# Mutating a helical minibinder against a cyanobacterial DUF4926 protein

The surface this binder covers is built mostly from β-strands, with nonpolar side chains in the middle and charged ones around them. It belongs to a DUF4926 domain-containing protein from Cyanophyceae, and the 94-residue minibinder lays two helices across it.

Target sequence: MIEPSLNDLVELLVNLPEYNLAIGNKGRIIDSLDESHFEIEFIEGVEEATDSCVLSTEQFIVVWQAETEEWLSTTDKLMAIVNNLPEEKREEILNFAQFLLQKI

Starting binder: MELTPEQRAKRLFRKLKNHAEFYASIPKMMEKLFEEADEIIEEIKKAGGRERAELIAKLRQVRDNLEMLVELAELSKRKMKELVEEIEEVIKEL

Modelled complex:
Amino acid sequence: MIEPSLNDLVELLVNLPEYNLAIGNKGRIIDSLDESHFEIEFIEGVEEATDSCVLSTEQFIVVWQAETEEWLSTTDKLMAIVNNLPEEKREEILNFAQFLLQKI
Amino acid sequence: MELTPEQRAKRLFRKLKNHAEFYASIPKMMEKLFEEADEIIEEIKKAGGRERAELIAKLRQVRDNLEMLVELAELSKRKMKELVEEIEEVIKEL
């Protein structure tokens, strides 16, 4: 089980309009508040929003781990996103993936 | 609930140190990406068709990761300047 930690680089999985942030926006974990809540400083929020946001682990994915110095692979990123989707959306992704397989 | 000036100063120096250490680590993070890019480019020279397209996509991901690091470096530099100013203000309250 991979837990987020200080200095991990992350991408947002939810829209946060109150902070002018959207899915895919990128940031860095600057503090760990507890096992499931982290303070994240976002690139896109620097000039128009507050300095940072406190987010739960379900709201972002780690794309670079400071401990291992490894970037998340496309495959692992896809799996992380799928794991945060409801079953209905996972079925839609499966259908699209099967479509892409036919186009190889 | 409310922090003393001494507590606020301690927090500001800690935040400044965190940003400085991250900023200093960026060249090492980029070094791995530059090495990966070099390897992918050499493979692209030998590839065609689907293999070439897959390699180009991998190279684009490396470029995207480098761009993220550049943007985070800019953010860290800006935050350090702000923190230095905030530290001076807290010092005046001591």

The target's Leu9, Ile43, Val63, Trp64 and Trp71 form the nonpolar stretch, with Lys26 alongside. Its Arg28 and Glu41 sit together on one flank and Glu69 on another.

All structures and binding effects here come from computer modelling, not experiment. Every mutation is in the binder, and each mutant is made from and compared with the template, the best design so far.

## A9L, M68F, L75F and S76Y

This mutant outperforms the starting design in silico and becomes the template. On helix 2, Phe68 keeps the methionine's contacts with target Leu9, Lys26, Val63 and Trp71 and also reaches Ile43. Phe75 lies against target Glu41 and Ile43, giving up Val46. Where Ser76 only grazed target Arg28, Tyr76 rests against both Arg28 and Glu41 and hydrogen-bonds to each. The binder's Leu9 makes no lasting contact. The larger aromatic side chains plausibly fill the interface better, though their contributions cannot be separated here.

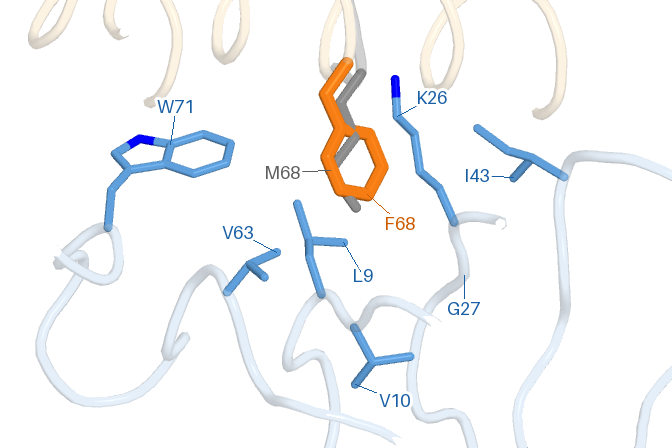
M68F beside target Leu9, Lys26, Ile43, Val63 and Trp71, with the old side chain gray, the new one orange and target residues blue. In every panel, a dashed line is a polar contact in that particular model; only those that persist from model to model count as bonds in the text.

## H19D and L33A

The pair is predicted to be tolerated, and the template stays. On helix 1, Asp19 puts a negative charge near target Glu41, which the histidine only brushed, while Ala33 loses the leucine's contact with target Trp71. Binder Lys79 gains a salt bridge to that same Glu41, which may offset small costs.

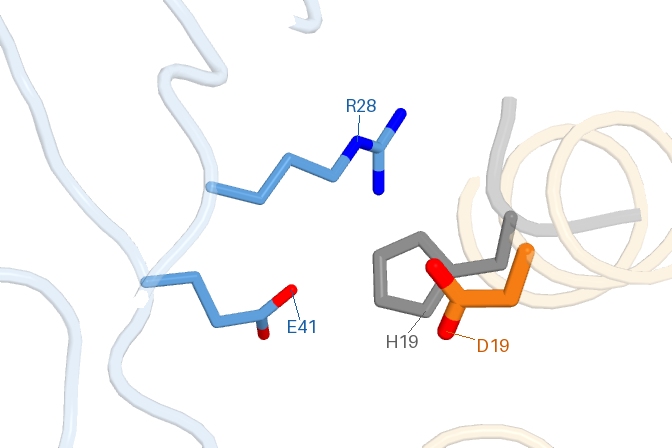
H19D with target Arg28 and Glu41.

## E35A and K79V

Predicted binding is essentially unchanged, so neither mutation is kept. Position 35 on helix 1 stays off the target, and Val79 on helix 2 loses only the lysine's faint contacts with target Glu41 and Asp51. This template seems to depend little on either side chain.

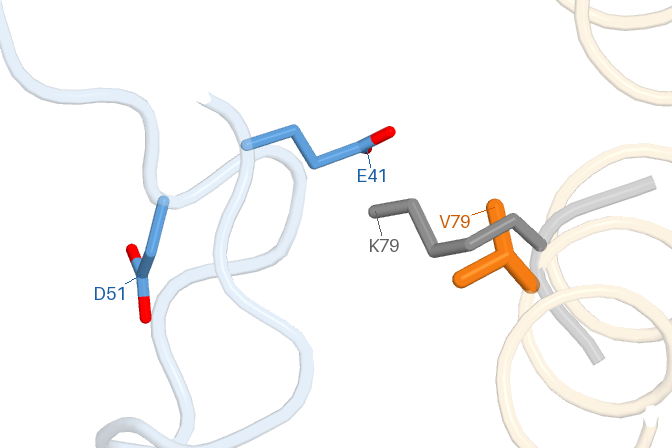
K79V with target Glu41 and Asp51.

## L69M and K79L

This mutant underperforms the template in silico. Met69 on helix 2 meets target Trp71 as the leucine did, and Leu79 still skims target Glu41, so the local contacts explain little. Helix 1, however, loses hydrogen bonds to target Arg28 and the Glu69 backbone, plus a salt bridge to Glu69. The more flexible methionine may seat the helices differently, but Leu79 could also be responsible.

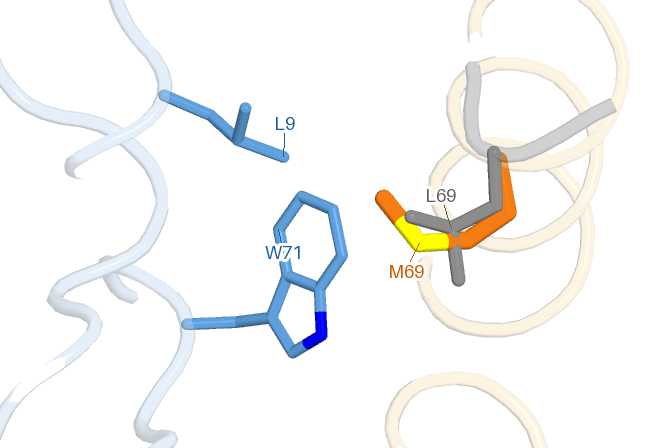
L69M with target Leu9 and Trp71.

## F22S and Q61Y

Together these are predicted to weaken binding. Phe22 on helix 1 lay against target Asn7 and Arg28, whereas serine hardly reaches Arg28, and the binder's Tyr76 loses part of its hold on target Arg28 and Glu41. On helix 2, Tyr61 trades the glutamine's hydrogen bond to target Thr74 for one to the Leu72 backbone, and leans on Ser73 and Thr74. Uncovering the arginine seems the likelier cost.

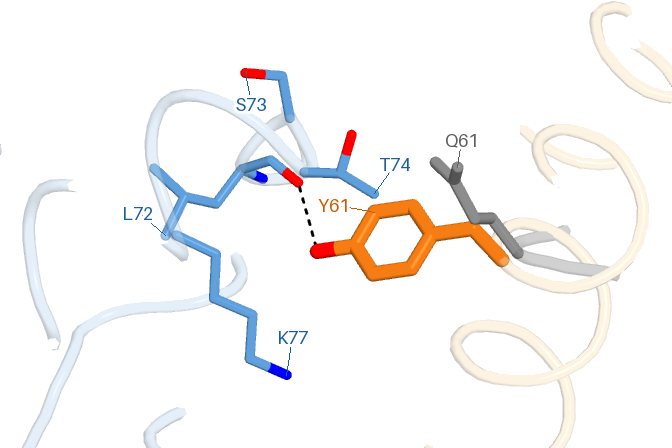
Q61Y with target Leu72, Ser73, Thr74 and Lys77.

## N18Q, F22Y, K28R and F75E

This combination is predicted to be severely damaging. On helix 1, Gln18 loses the asparagine's hydrogen bond to target Arg28, Tyr22 keeps that arginine but loses Asn7, and the binder's new Arg28 preserves the salt bridge to target Glu69. Glu75 still touches target Ile43 but brings a negative charge near Asp51. A carboxylate between nonpolar and acidic neighbours is a reasonable suspect, though it is not tested alone.

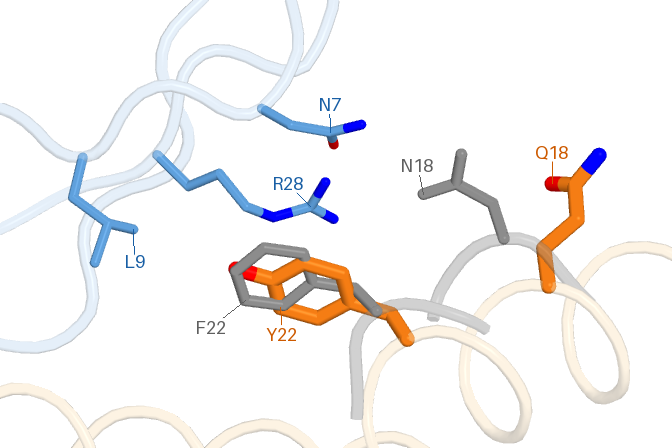
F22Y and N18Q with target Asn7, Leu9 and Arg28.

## F68M and Y76A

The mutant is predicted to bind far more weakly. Methionine at 68 gives up target Ile43 while keeping the ring's other partners. Ala76 loses all contact with target Arg28 and Glu41, including the hydrogen bonds. That larger loss points toward Tyr76, although both mutations may contribute.

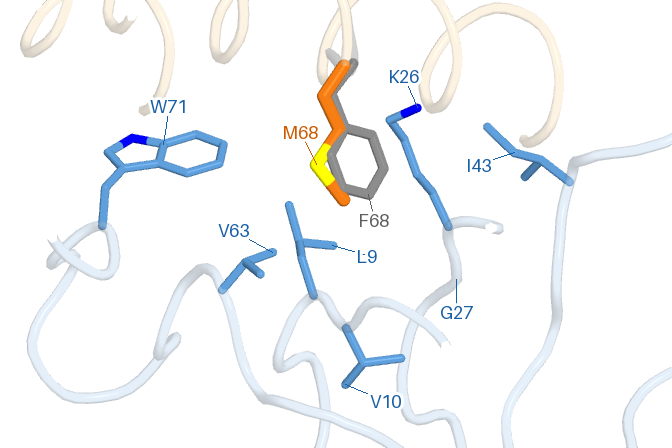
F68M with target Leu9, Lys26, Ile43, Val63 and Trp71.

## H19D and S25E

In silico this pair draws level with the template, which is retained. Asp19 again sits near the negative charge of target Glu41, and binder Lys79 again forms a salt bridge with that glutamate. Glu25 on helix 1 does not engage the target. Binder Asn18 and Lys28 lose their links to target Arg28 and Glu69, respectively, suggesting that these links are dispensable.

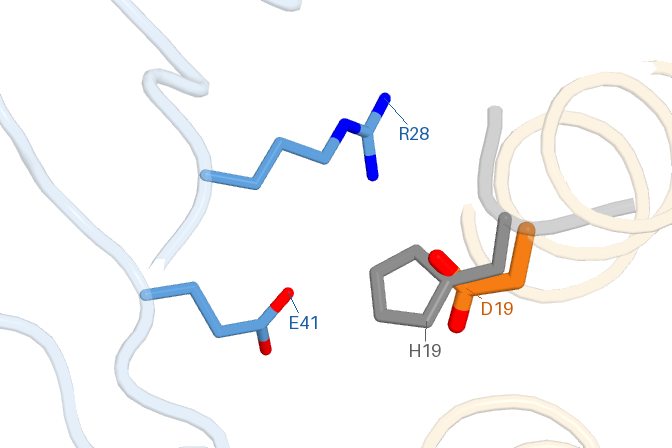
H19D with target Arg28 and Glu41.

## R50L and F68E

These mutations are predicted to be damaging. Leu50 on helix 2 loses the arginine's contact with target Ile104. Glu68 retains target Lys26 and Trp71 but loses Leu9, Ile43 and Val63, and approaches the similarly charged Glu11. A carboxylate is costly to strip of water, so it probably suits this largely nonpolar site poorly, even with a lysine nearby.

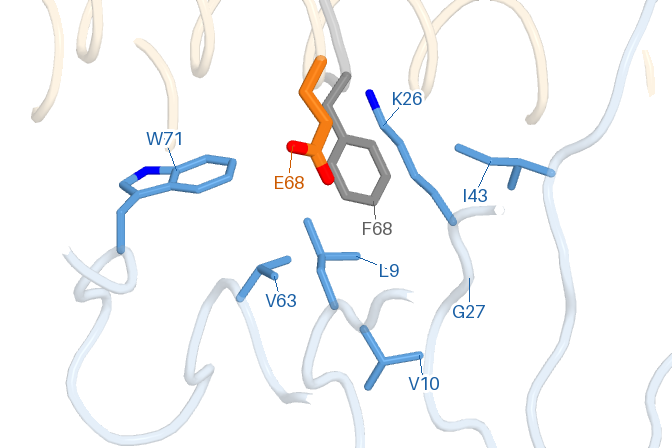
F68E with target Leu9, Lys26, Ile43, Val63 and Trp71.

## Q7E, R50K, F75L and Y76S

Weaker binding is predicted for this set. Position 7 on helix 1 stays clear of the target, and Lys50 loses target Ile104. Leu75 keeps target Glu41 and Ile43 and regains Val46, but Ser76 only grazes Arg28 and no longer holds Glu41. The result is consistent with a role for the rings at 75 and 76, without isolating either.

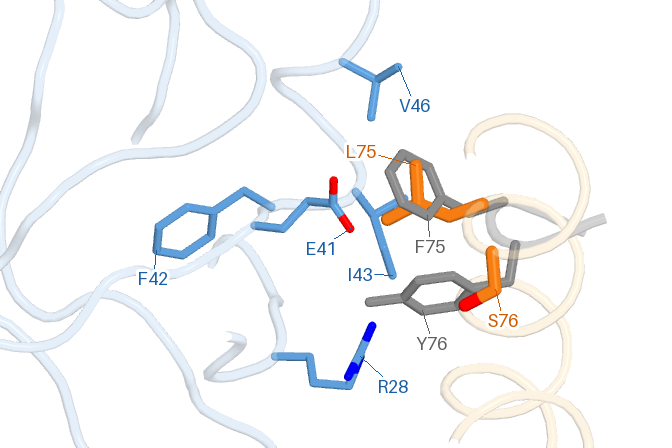
F75L and Y76S with target Arg28, Glu41, Phe42, Ile43 and Val46.

## R50K and F75L

This mutant underperforms in silico, even with Tyr76 in place. Lys50 makes only glancing contact with target Ile104, and Leu75 touches target Ile43 but not Glu41. A new salt bridge from binder Lys79 to that glutamate does not make up the difference. At least one of Arg50 and Phe75 therefore appears to matter, perhaps by covering more surface.

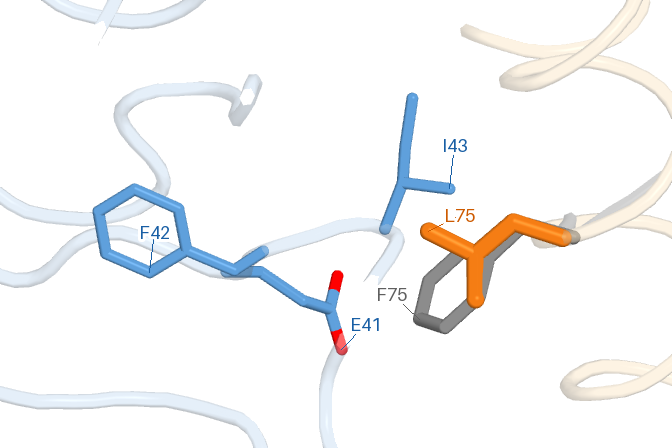
F75L with target Glu41, Phe42 and Ile43.

## K81P and E82Q

The pair is predicted to be advantageous and gives a new template. Neither helix 2 position has a persistent target contact before or after. Binder Phe22 gains target Leu9, while binder Phe68 and Tyr76 lose some packing, so the contacts do not explain the gain. Gln82 removes a negative charge near an acidic part of the target, and proline may bend the helix, but both explanations are speculative.

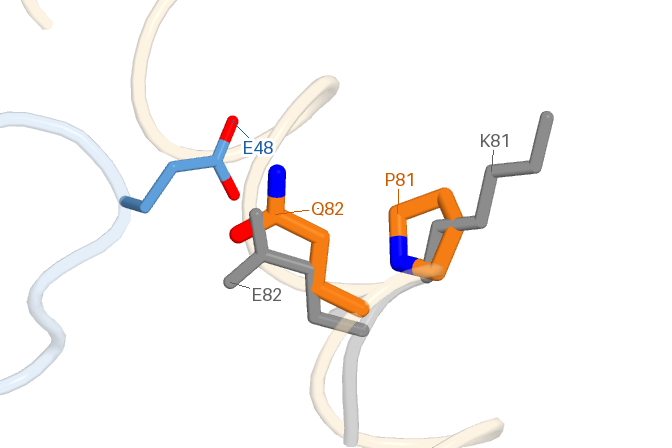
E82Q and K81P with target Glu48.

## H19D and E39R

Tighter binding is predicted, and this mutant takes over as the template. His19 hydrogen-bonded to target Glu41 in the previous template; Asp19 instead forms a salt bridge with target Arg28, despite lying near Glu41. Binder Lys15 now pairs with that glutamate while lying near the arginine, so two opposite charges face two opposite charges. Binder Phe68 also regains target Ile43, and position 39 on helix 1 makes no steady contact.

H19D brought neither this bridge nor a gain in earlier mutants. Any benefit probably depends on its surroundings, which now include Arg39, Pro81 and Gln82.

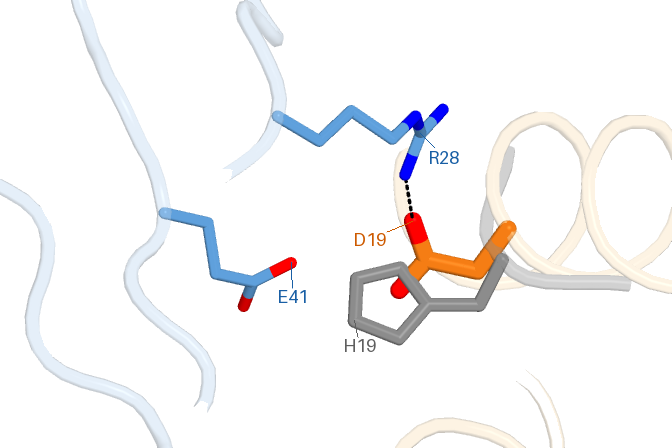
H19D with target Arg28 and Glu41.

## N18E, K32M, L69F and F75R

The mutant falls far below the template in silico. Glu18, like the asparagine, scarcely reaches target Arg28. Met32 on helix 1 still touches target Glu69 but loses the lysine's salt bridge and backbone hydrogen bond.

The other two mutations add contacts. Phe69 spreads from target Trp71 to Leu9 and Trp64. Arg75 leaves target Glu41, hydrogen-bonds to the backbone of Phe42 and Ile43, and bridges to Asp51. More contacts need not mean a better fit: crowding at 69, partial burial of a charge at 75 or the missing lysine could each outweigh them.

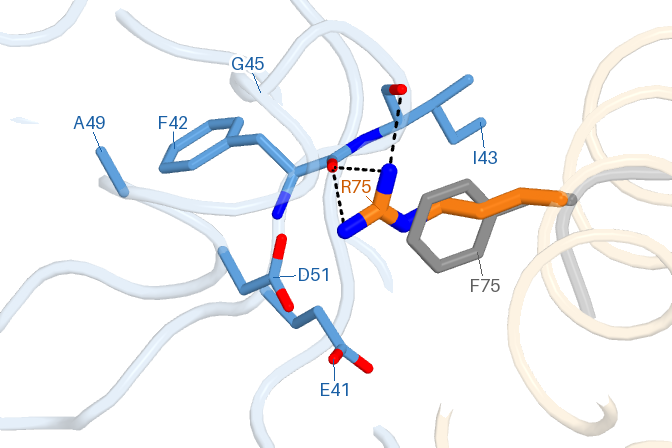
F75R with target Glu41, Phe42, Ile43 and Asp51.

## K28A and K32R

Both are predicted to be tolerated as a pair, leaving the template unchanged. Binder Lys28 has no stable target contact in this template, so alanine removes little. Arg32 loses the hydrogen bond to the target's Glu69 backbone but keeps the salt bridge, suggesting that either positive side chain can serve.

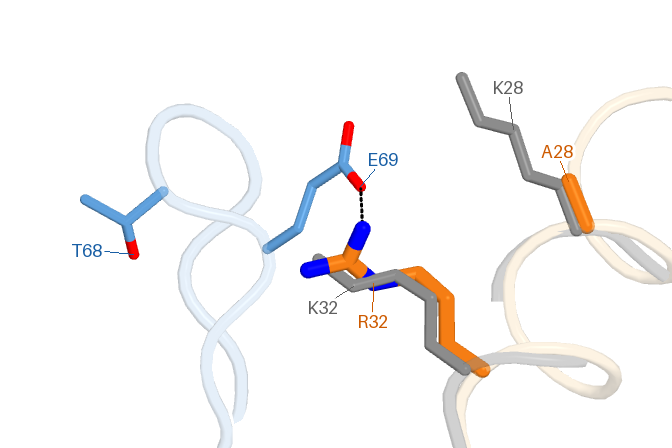
K32R and K28A with target Thr68 and Glu69.

## D19Q and F68G

Binding is predicted to be much weaker, and the mutant is discarded. Gln19 hydrogen-bonds to target Glu41 but loses the salt bridge to Arg28, and binder Lys15 switches from target Glu41 to Asp51. Gly68 leaves only a trace of contact with target Lys26 where the ring spanned the nonpolar patch. Glycine also destabilizes helices, making it the likelier main cause.

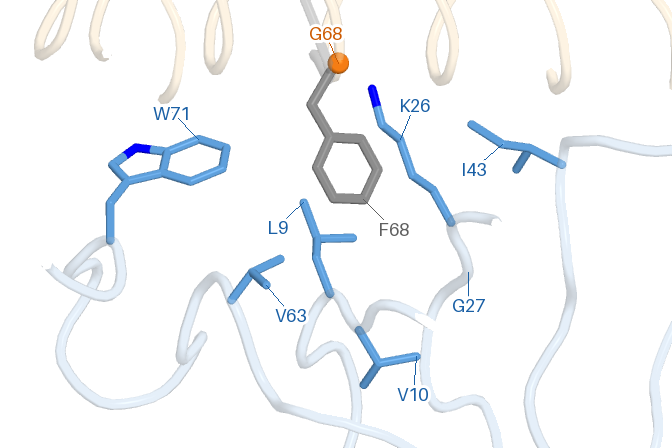
F68G with target Leu9, Lys26, Ile43, Val63 and Trp71.

## The best design and what the target favors

The best design carries A9L, H19D, E39R, M68F, L75F, S76Y, K81P and E82Q. It far outperforms the starting binder in silico, and its interface is modelled with confidence.

Final binder: MELTPEQRLKRLFRKLKNDAEFYASIPKMMEKLFEEADRIIEEIKKAGGRERAELIAKLRQVRDNLEFLVELAEFYKRKMPQLVEEIEEVIKEL

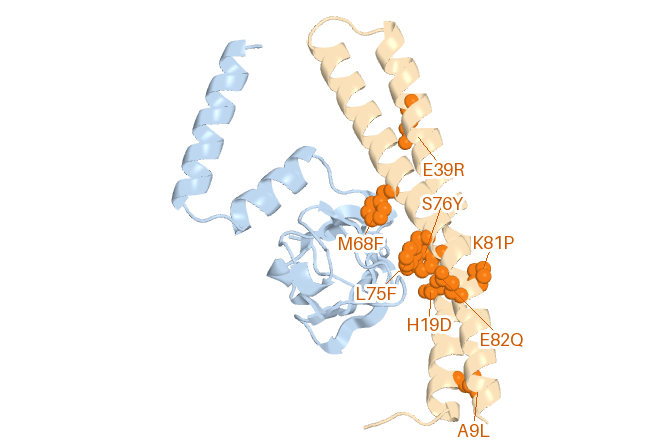
The whole final complex, with the target pale blue, the binder pale orange and side chains that differ from the start shown as orange spheres.

The predictions favor a large nonpolar side chain at binder position 68, where phenylalanine spans target Leu9, Lys26, Ile43, Val63 and Trp71, flanked by the binder's Leu69 and Leu72. They also favor binder Phe75 over target Glu41 and Ile43, Tyr76 hydrogen-bonding to target Arg28 and Glu41, and Phe22 covering target Asn7, Leu9 and Arg28.

Around this core, the modelled preference is for complementary charge: lysine or arginine at 32 facing target Glu69 and, in the final context, binder Asp19 and Lys15 facing target Arg28 and Glu41. Binder Arg50 is worth keeping, since every mutant replacing it underperforms, though always with other mutations present.

The predictions argue against charges at 68 or 75, very small side chains at 22, 68 or 76, and swapping Leu69 for methionine or phenylalanine. Since every mutant combines several mutations, these preferences remain inferences from computed results.